# Nanobody replacements against a Spo0E-like protein

The target is a Spo0E-like sporulation regulatory protein from Bacilli, or possibly one domain of it. Its site spans helices and adjoining loops, mixing charged and hydrophobic side chains.

Target: MLGLLVSEREVKEIEYLIKRELEEILFDIEDSRIDSVVKDTMQQRYRVLYQLFRRIASHQDVLRYLPRDKLY

Starting nanobody: EVQLVESGGGLVKPGGSLRLSCAASGRTFSFYTYAWFRQAPGKEREFVSAISQFGRTLYADSVKGRFTISRDNAKNSLYLQMNSLRAEDTAVYYCAATTNDFIVKSESTYEYWGQGTLVTVSS

Backbone model:
């Protein structure tokens, strides 16, 4: 377990970056050009990023990006 | 709540181009993921294209390379540029919006829908 001290401005930047990456993954996993093995890795990344996101995001955004069991 | 109104449909010859517009009214256009769907006579409504709040795009394989989705947050407008049109593109085109975009290609994902605009591709 690692701790990190961040400012309020840094938290807002982290929130934005994670939100953008979550959206990118949601679109990528439905892109037919992307291989299924790569999509499995993207789903794993999504779950890790979402757990970090929910620690700092608004309630509305937590619900918006809540992962589902099936992404295919 | 958001209201969506499509325009720009019409009759066009094969190989031609059309640009569809979708005007959004109501709260917070920039927060929504938008999509275009279409429904040909006797067929189920199918996904055409989507664009996220950050500008990431997705296309159905049948339209990739011919159609371009875009959004203009300042004008609260969504667009679909359709080039190299074919007879099989004949359909009613709908714009749709959601703030919960977990399954982008599913029509059940989208909370708000326009009334549709007819595109006919015919000689």
């Amino acid at each position: 377990m690692l701790g990190l001290l961040v400012s309020e401005r840094e938290v807002k930047e982290i929130e934005y970056l994670i939100k953008r990456e979550l959206e990118e993954i949601l679109f990528d996993i439905e892109d037919s050009r992307i291989d299924s093995v790569v999509k499995d890795t993207m789903q794993q990344r999504y779950r890790v990023l979402y757990q970090l996101f929910r620690r700092i995001a608004s309630h509305q955004d937590v619900l918006r990006y809540l992962p589902r069991d099936k992404l295919y | 709540e958001v209201q969506l109104v499509e325009s720009g449909g019409g009759l066009v010859k094969p190989g031609g181009s059309l640009r569809l517009s979708c005007a959004a009214s109501g709260r917070t256009f920039s927060f929504y993921t938008y999509a275009w769907f279409r429904q040909a006579p006797g067929k189920e409504r199918e996904f055409v294209s989507a664009i996220s709040q950050f500008g990431r795009t997705l296309y159905a394989d049948s339209v990739k390379g011919r159609f371009t989705i875009s959004r203009d947050n300042a004008k609260n407008s969504l667009y679909l540029q359709m080039n190299s049109l074919r007879a099989e593109d004949t359909a009613v085109y709908y714009c749709a919006a959601t703030t919960n975009d977990f399954i982008v290609k599913s029509e059940s994902t989208y909370e708000y829908w326009g009334q549709g605009t007819l595109v006919t591709v015919s000689s």

All structures and outcomes here are computed, with no affinity measurements behind them. Each mutant makes one replacement in the reference, the best nanobody so far, and only improvements carry forward. Numbering is sequential along each chain.

## F to E at position 31

Should I prioritize this mutant?

Result: Yes; predicted binding rises, and it becomes the reference. This CDR1 position keeps its backbone hydrogen bond to target R64, whose positive charge plausibly suits glutamate. The gain comes despite binder R56 losing a salt bridge to target D31.

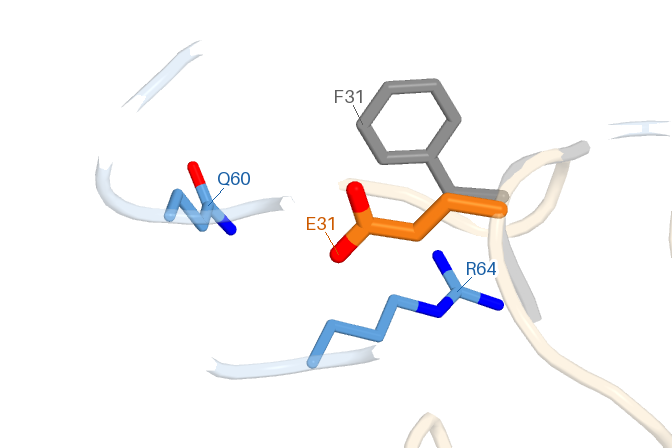
F (old, gray) to E (new, orange) at position 31, with target Q60 and R64 (blue). In every panel, a dashed line is a polar contact in that particular model; the description keeps to bonds found in a majority of the models.

## T to Y at position 33

Does binding get worse or better?

Result: Far worse, the prediction says. In CDR1, threonine rests against target F27. Tyrosine keeps that contact and adds packing and a hydrogen bond with target E23. These contacts do not explain the drop; the ring may be too bulky.

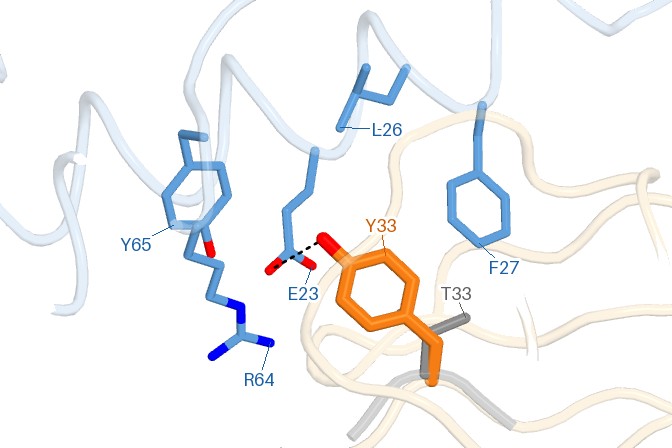
T to Y at position 33, with target E23 and F27.

## A to V at position 50

True or false: this replacement weakens binding.

Result: True; predicted binding is much weaker. Both residues touch target F27 from CDR2, but binder T33 loses its F27 contact while binder D101 gains one with target E23. Valine's extra bulk may shift the fit.

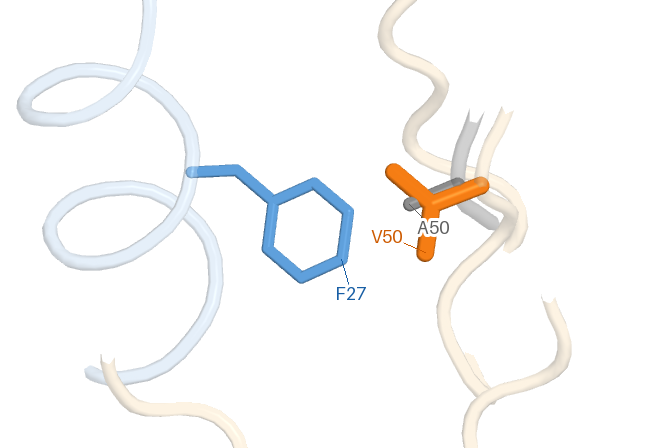
A to V at position 50, with target F27.

## S to T at position 52

Should I prioritize making this one?

Result: No; predicted binding falls sharply. The CDR2 serine lies against target F27, and with threonine the complex cannot be modelled reliably. There may be no room for another methyl group.

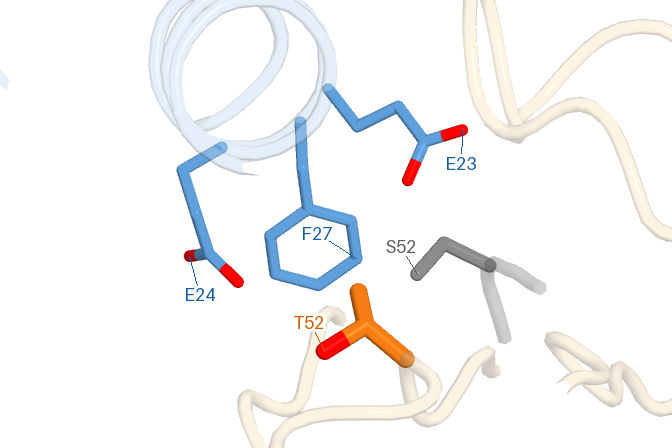
S to T at position 52, with target E23, E24 and F27.

## T to V at position 57

Is binding worse or better here?

Result: Worse, as modelled. Either CDR2 residue only grazes target F27, so the contacts offer no explanation. Threonine's hydroxyl may help the loop hold its shape.

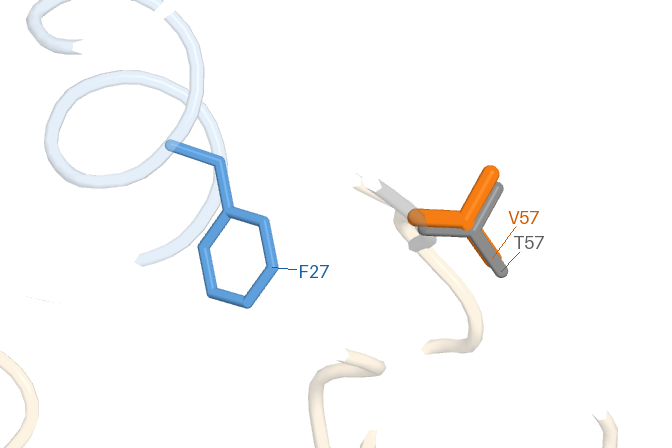
T to V at position 57, with target F27.

## V to I at position 104

True or false: this mutant binds more weakly.

Result: False; it is predicted to bind more strongly and becomes the reference. This CDR3 position still packs against target F27 and hydrogen-bonds through its backbone to target E30. Isoleucine's extra carbon probably fills the space better.

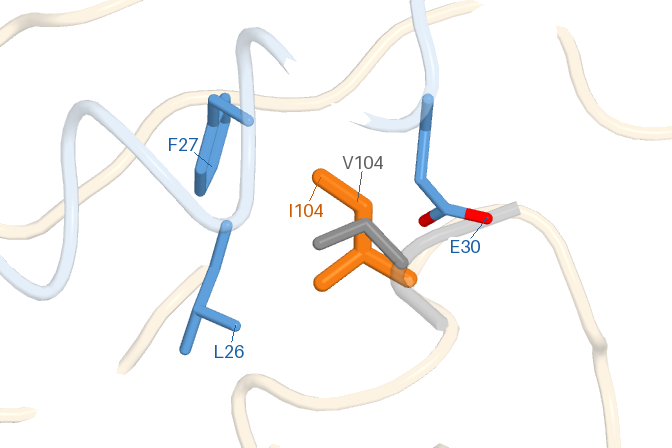
V to I at position 104, with target L26, F27 and E30.

## F to Y at position 102

Should this mutant take priority?

Result: No; expected binding falls. The CDR3 phenylalanine nestles among target L26, Y46, Y65, P67, R68 and L71. Tyrosine loses the Y65 and L71 contacts, and binder I103 loses target Y72. A hydroxyl seems ill-suited to this largely hydrophobic pocket.

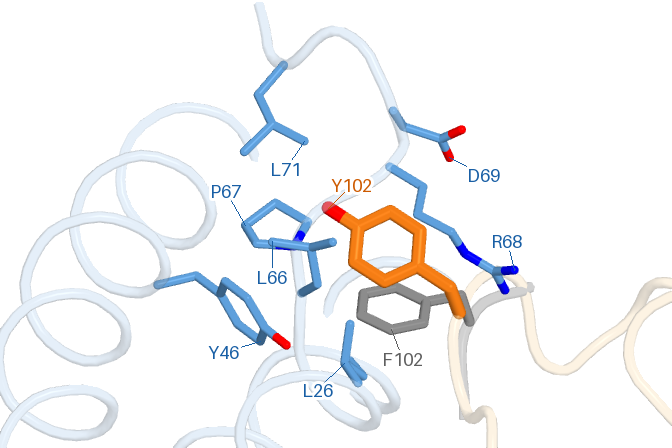
F to Y at position 102, with target L26, Y46, P67, R68 and L71.

## F to V at position 54

Does this replacement make binding worse or better?

Result: Much worse, by prediction. The CDR2 phenylalanine covers target Y16, K19, R20 and E23, whereas the valine mutant has no dependable placement on the target. Valine is probably too short to span that stretch of helix.

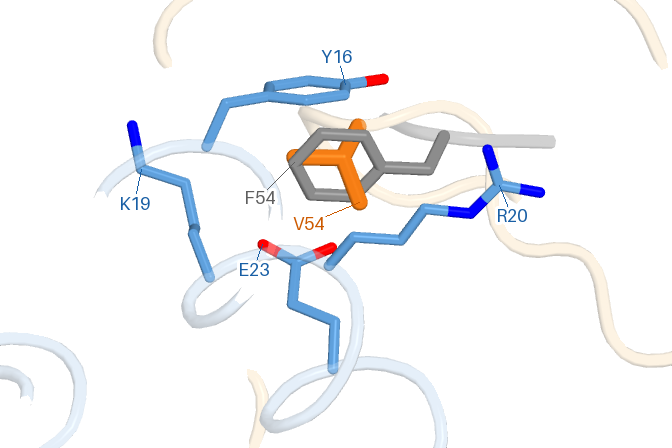
F to V at position 54, with target Y16, K19, R20 and E23.

## Q to R at position 53

True or false: this makes a weaker binder.

Result: True; computed binding weakens. The CDR2 glutamine hydrogen-bonds to target E23 and Y65. Arginine keeps the Y65 bond and forms a salt bridge with E23, but approaches the target's positive K19 and R64. Salt bridges from binder R56 to target E24 and binder D101 to target R64 disappear. Repulsion and these losses likely outweigh the new pairing.

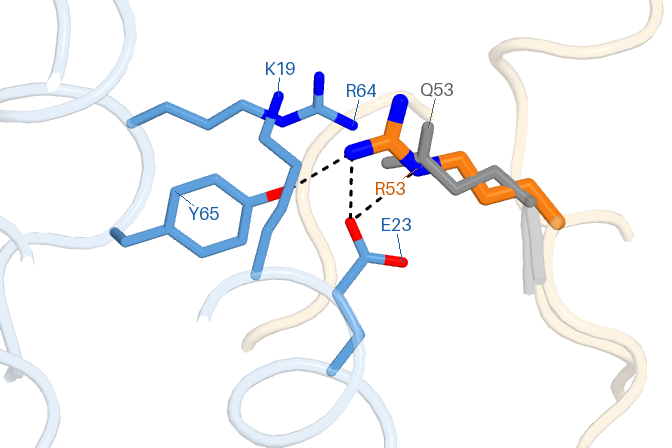
Q to R at position 53, with target K19, E23, R64 and Y65.

## S to I at position 52

Should I prioritize this replacement?

Result: No; predicted binding drops steeply. Serine touches target F27, but isoleucine, like threonine, yields no trustworthy complex. Both branch near the backbone, which suggests a tight space.

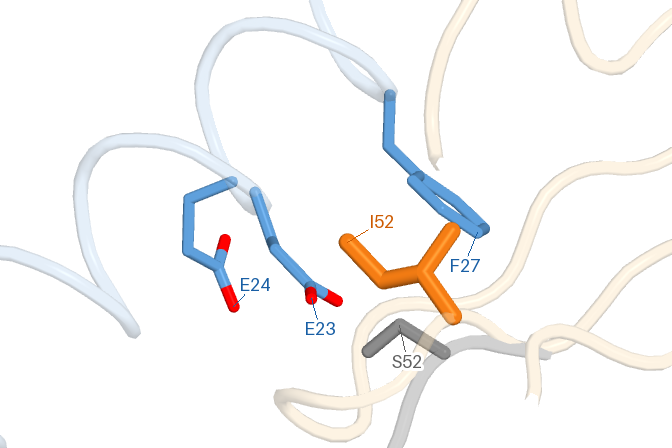
S to I at position 52, overlaid on the reference's pose, with target E23, E24 and F27.

## D to V at position 101

Does binding get worse or better with this mutant?

Result: Better, as predicted by the modelling, and it becomes the reference. The CDR3 aspartate forms a salt bridge with target R64 but sits near the negative target E23. Valine instead packs against target E23, L26 and Y65. Added packing and less repulsion apparently outweigh losing both the bridge and a backbone hydrogen bond from binder K105 to target E30.

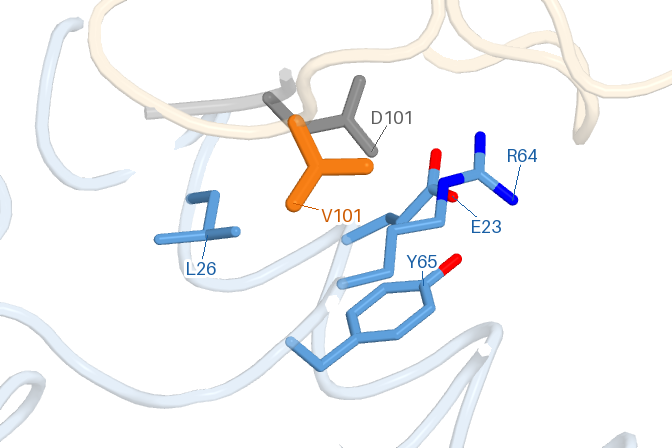
D to V at position 101, with target E23, L26, R64 and Y65.

## L to F at position 58

True or false: binding weakens here.

Result: False; predicted binding barely shifts, so the reference stays. Both CDR2 residues contact target F27, E30 and D31. New contacts elsewhere with target E24 and E30 may offset a lost hydrogen bond between binder D61 and target S32.

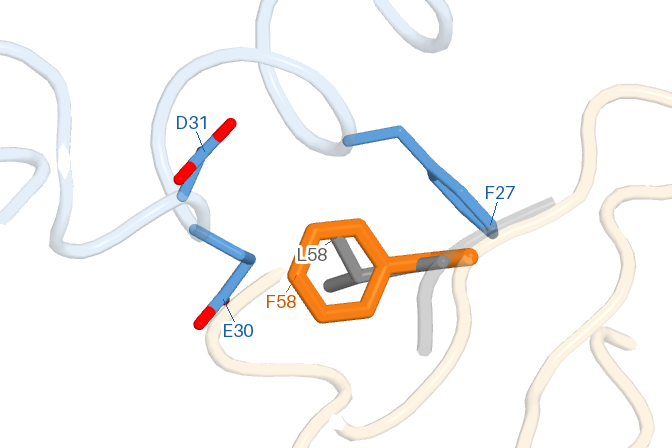
L to F at position 58, with target F27, E30 and D31.

## I to V at position 51

Should I give this mutant priority?

Result: No particular reason; expected binding is about the same. Both CDR2 residues merely brush target F27, so shortening the side chain probably costs little.

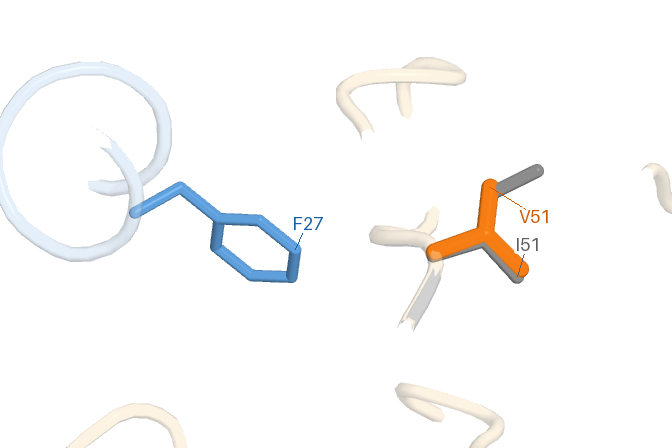
I to V at position 51, with target F27.

## A to F at position 50

Is binding worse or better with this replacement?

Result: Far worse, as computed. Phenylalanine still touches target F27, but binder T33, R56 and L58 lose packing against target F27, E24 and E30, respectively. As with valine, extra bulk seems to push neighbors off the target.

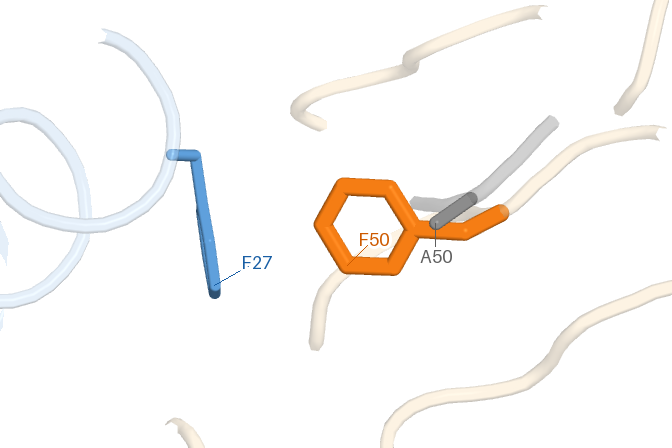
A to F at position 50, with target F27.

## I to G at position 103

True or false: this mutant is a weaker binder.

Result: False; modelled binding hardly moves. The CDR3 isoleucine touches target Y72, while glycine only skims target E30. Binder T33 loses target F27, binder V101 gains target R64, and binder I104 trades its hydrogen bond with E30 for packing. These shifts may cancel out.

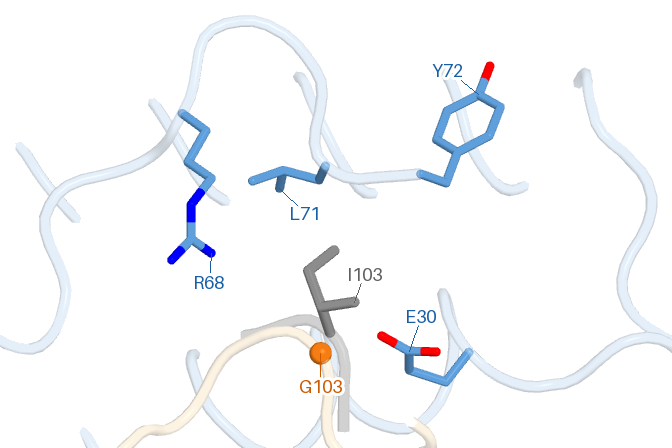
I to G at position 103, with target E30, R68, L71 and Y72.

## I to L at position 51

Should I prioritize making this mutant?

Result: No particular reason; predicted binding is essentially unchanged, although binder K105 regains its backbone hydrogen bond to target E30. Leucine, like isoleucine, scarcely reaches target F27.

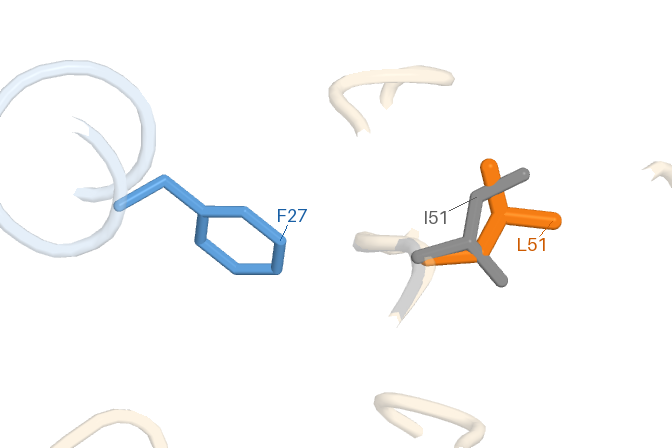
I to L at position 51, with target F27.

## What this target wants

The best design combines F to E at position 31, V to I at position 104 and D to V at position 101. It is predicted to bind far better than the start, with a confidently modelled interface.

Best design: EVQLVESGGGLVKPGGSLRLSCAASGRTFSEYTYAWFRQAPGKEREFVSAISQFGRTLYADSVKGRFTISRDNAKNSLYLQMNSLRAEDTAVYYCAATTNVFIIKSESTYEYWGQGTLVTVSS

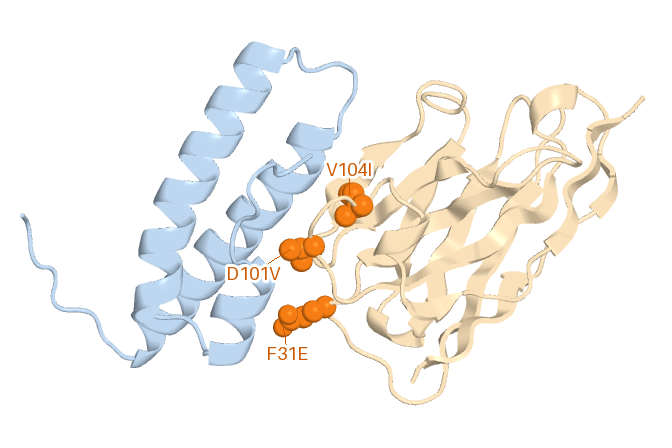
The final complex, with the target pale blue, the binder pale orange and the replaced side chains as orange spheres.

The predictions favor a close fit around target F27: small side chains at binder positions 33, 50 and 52, with isoleucine preferred to valine at 104. They also favor phenylalanine at binder positions 54, across a helix, and 102, in the pocket by target L26 and Y46.

Near target E23, uncharged binder residues fare best: hydrogen-bonding Q53 and hydrophobic V101. Glutamate suits position 31, where it forms salt bridges with target K19 and R64 in the final model. Binder positions 51, 58 and 103 tolerate the replacements tried.

The predictions argue against enlarging binder positions 33, 50 or 52, shrinking 54, adding a hydroxyl at 102, or placing arginine at 53 or valine at 57.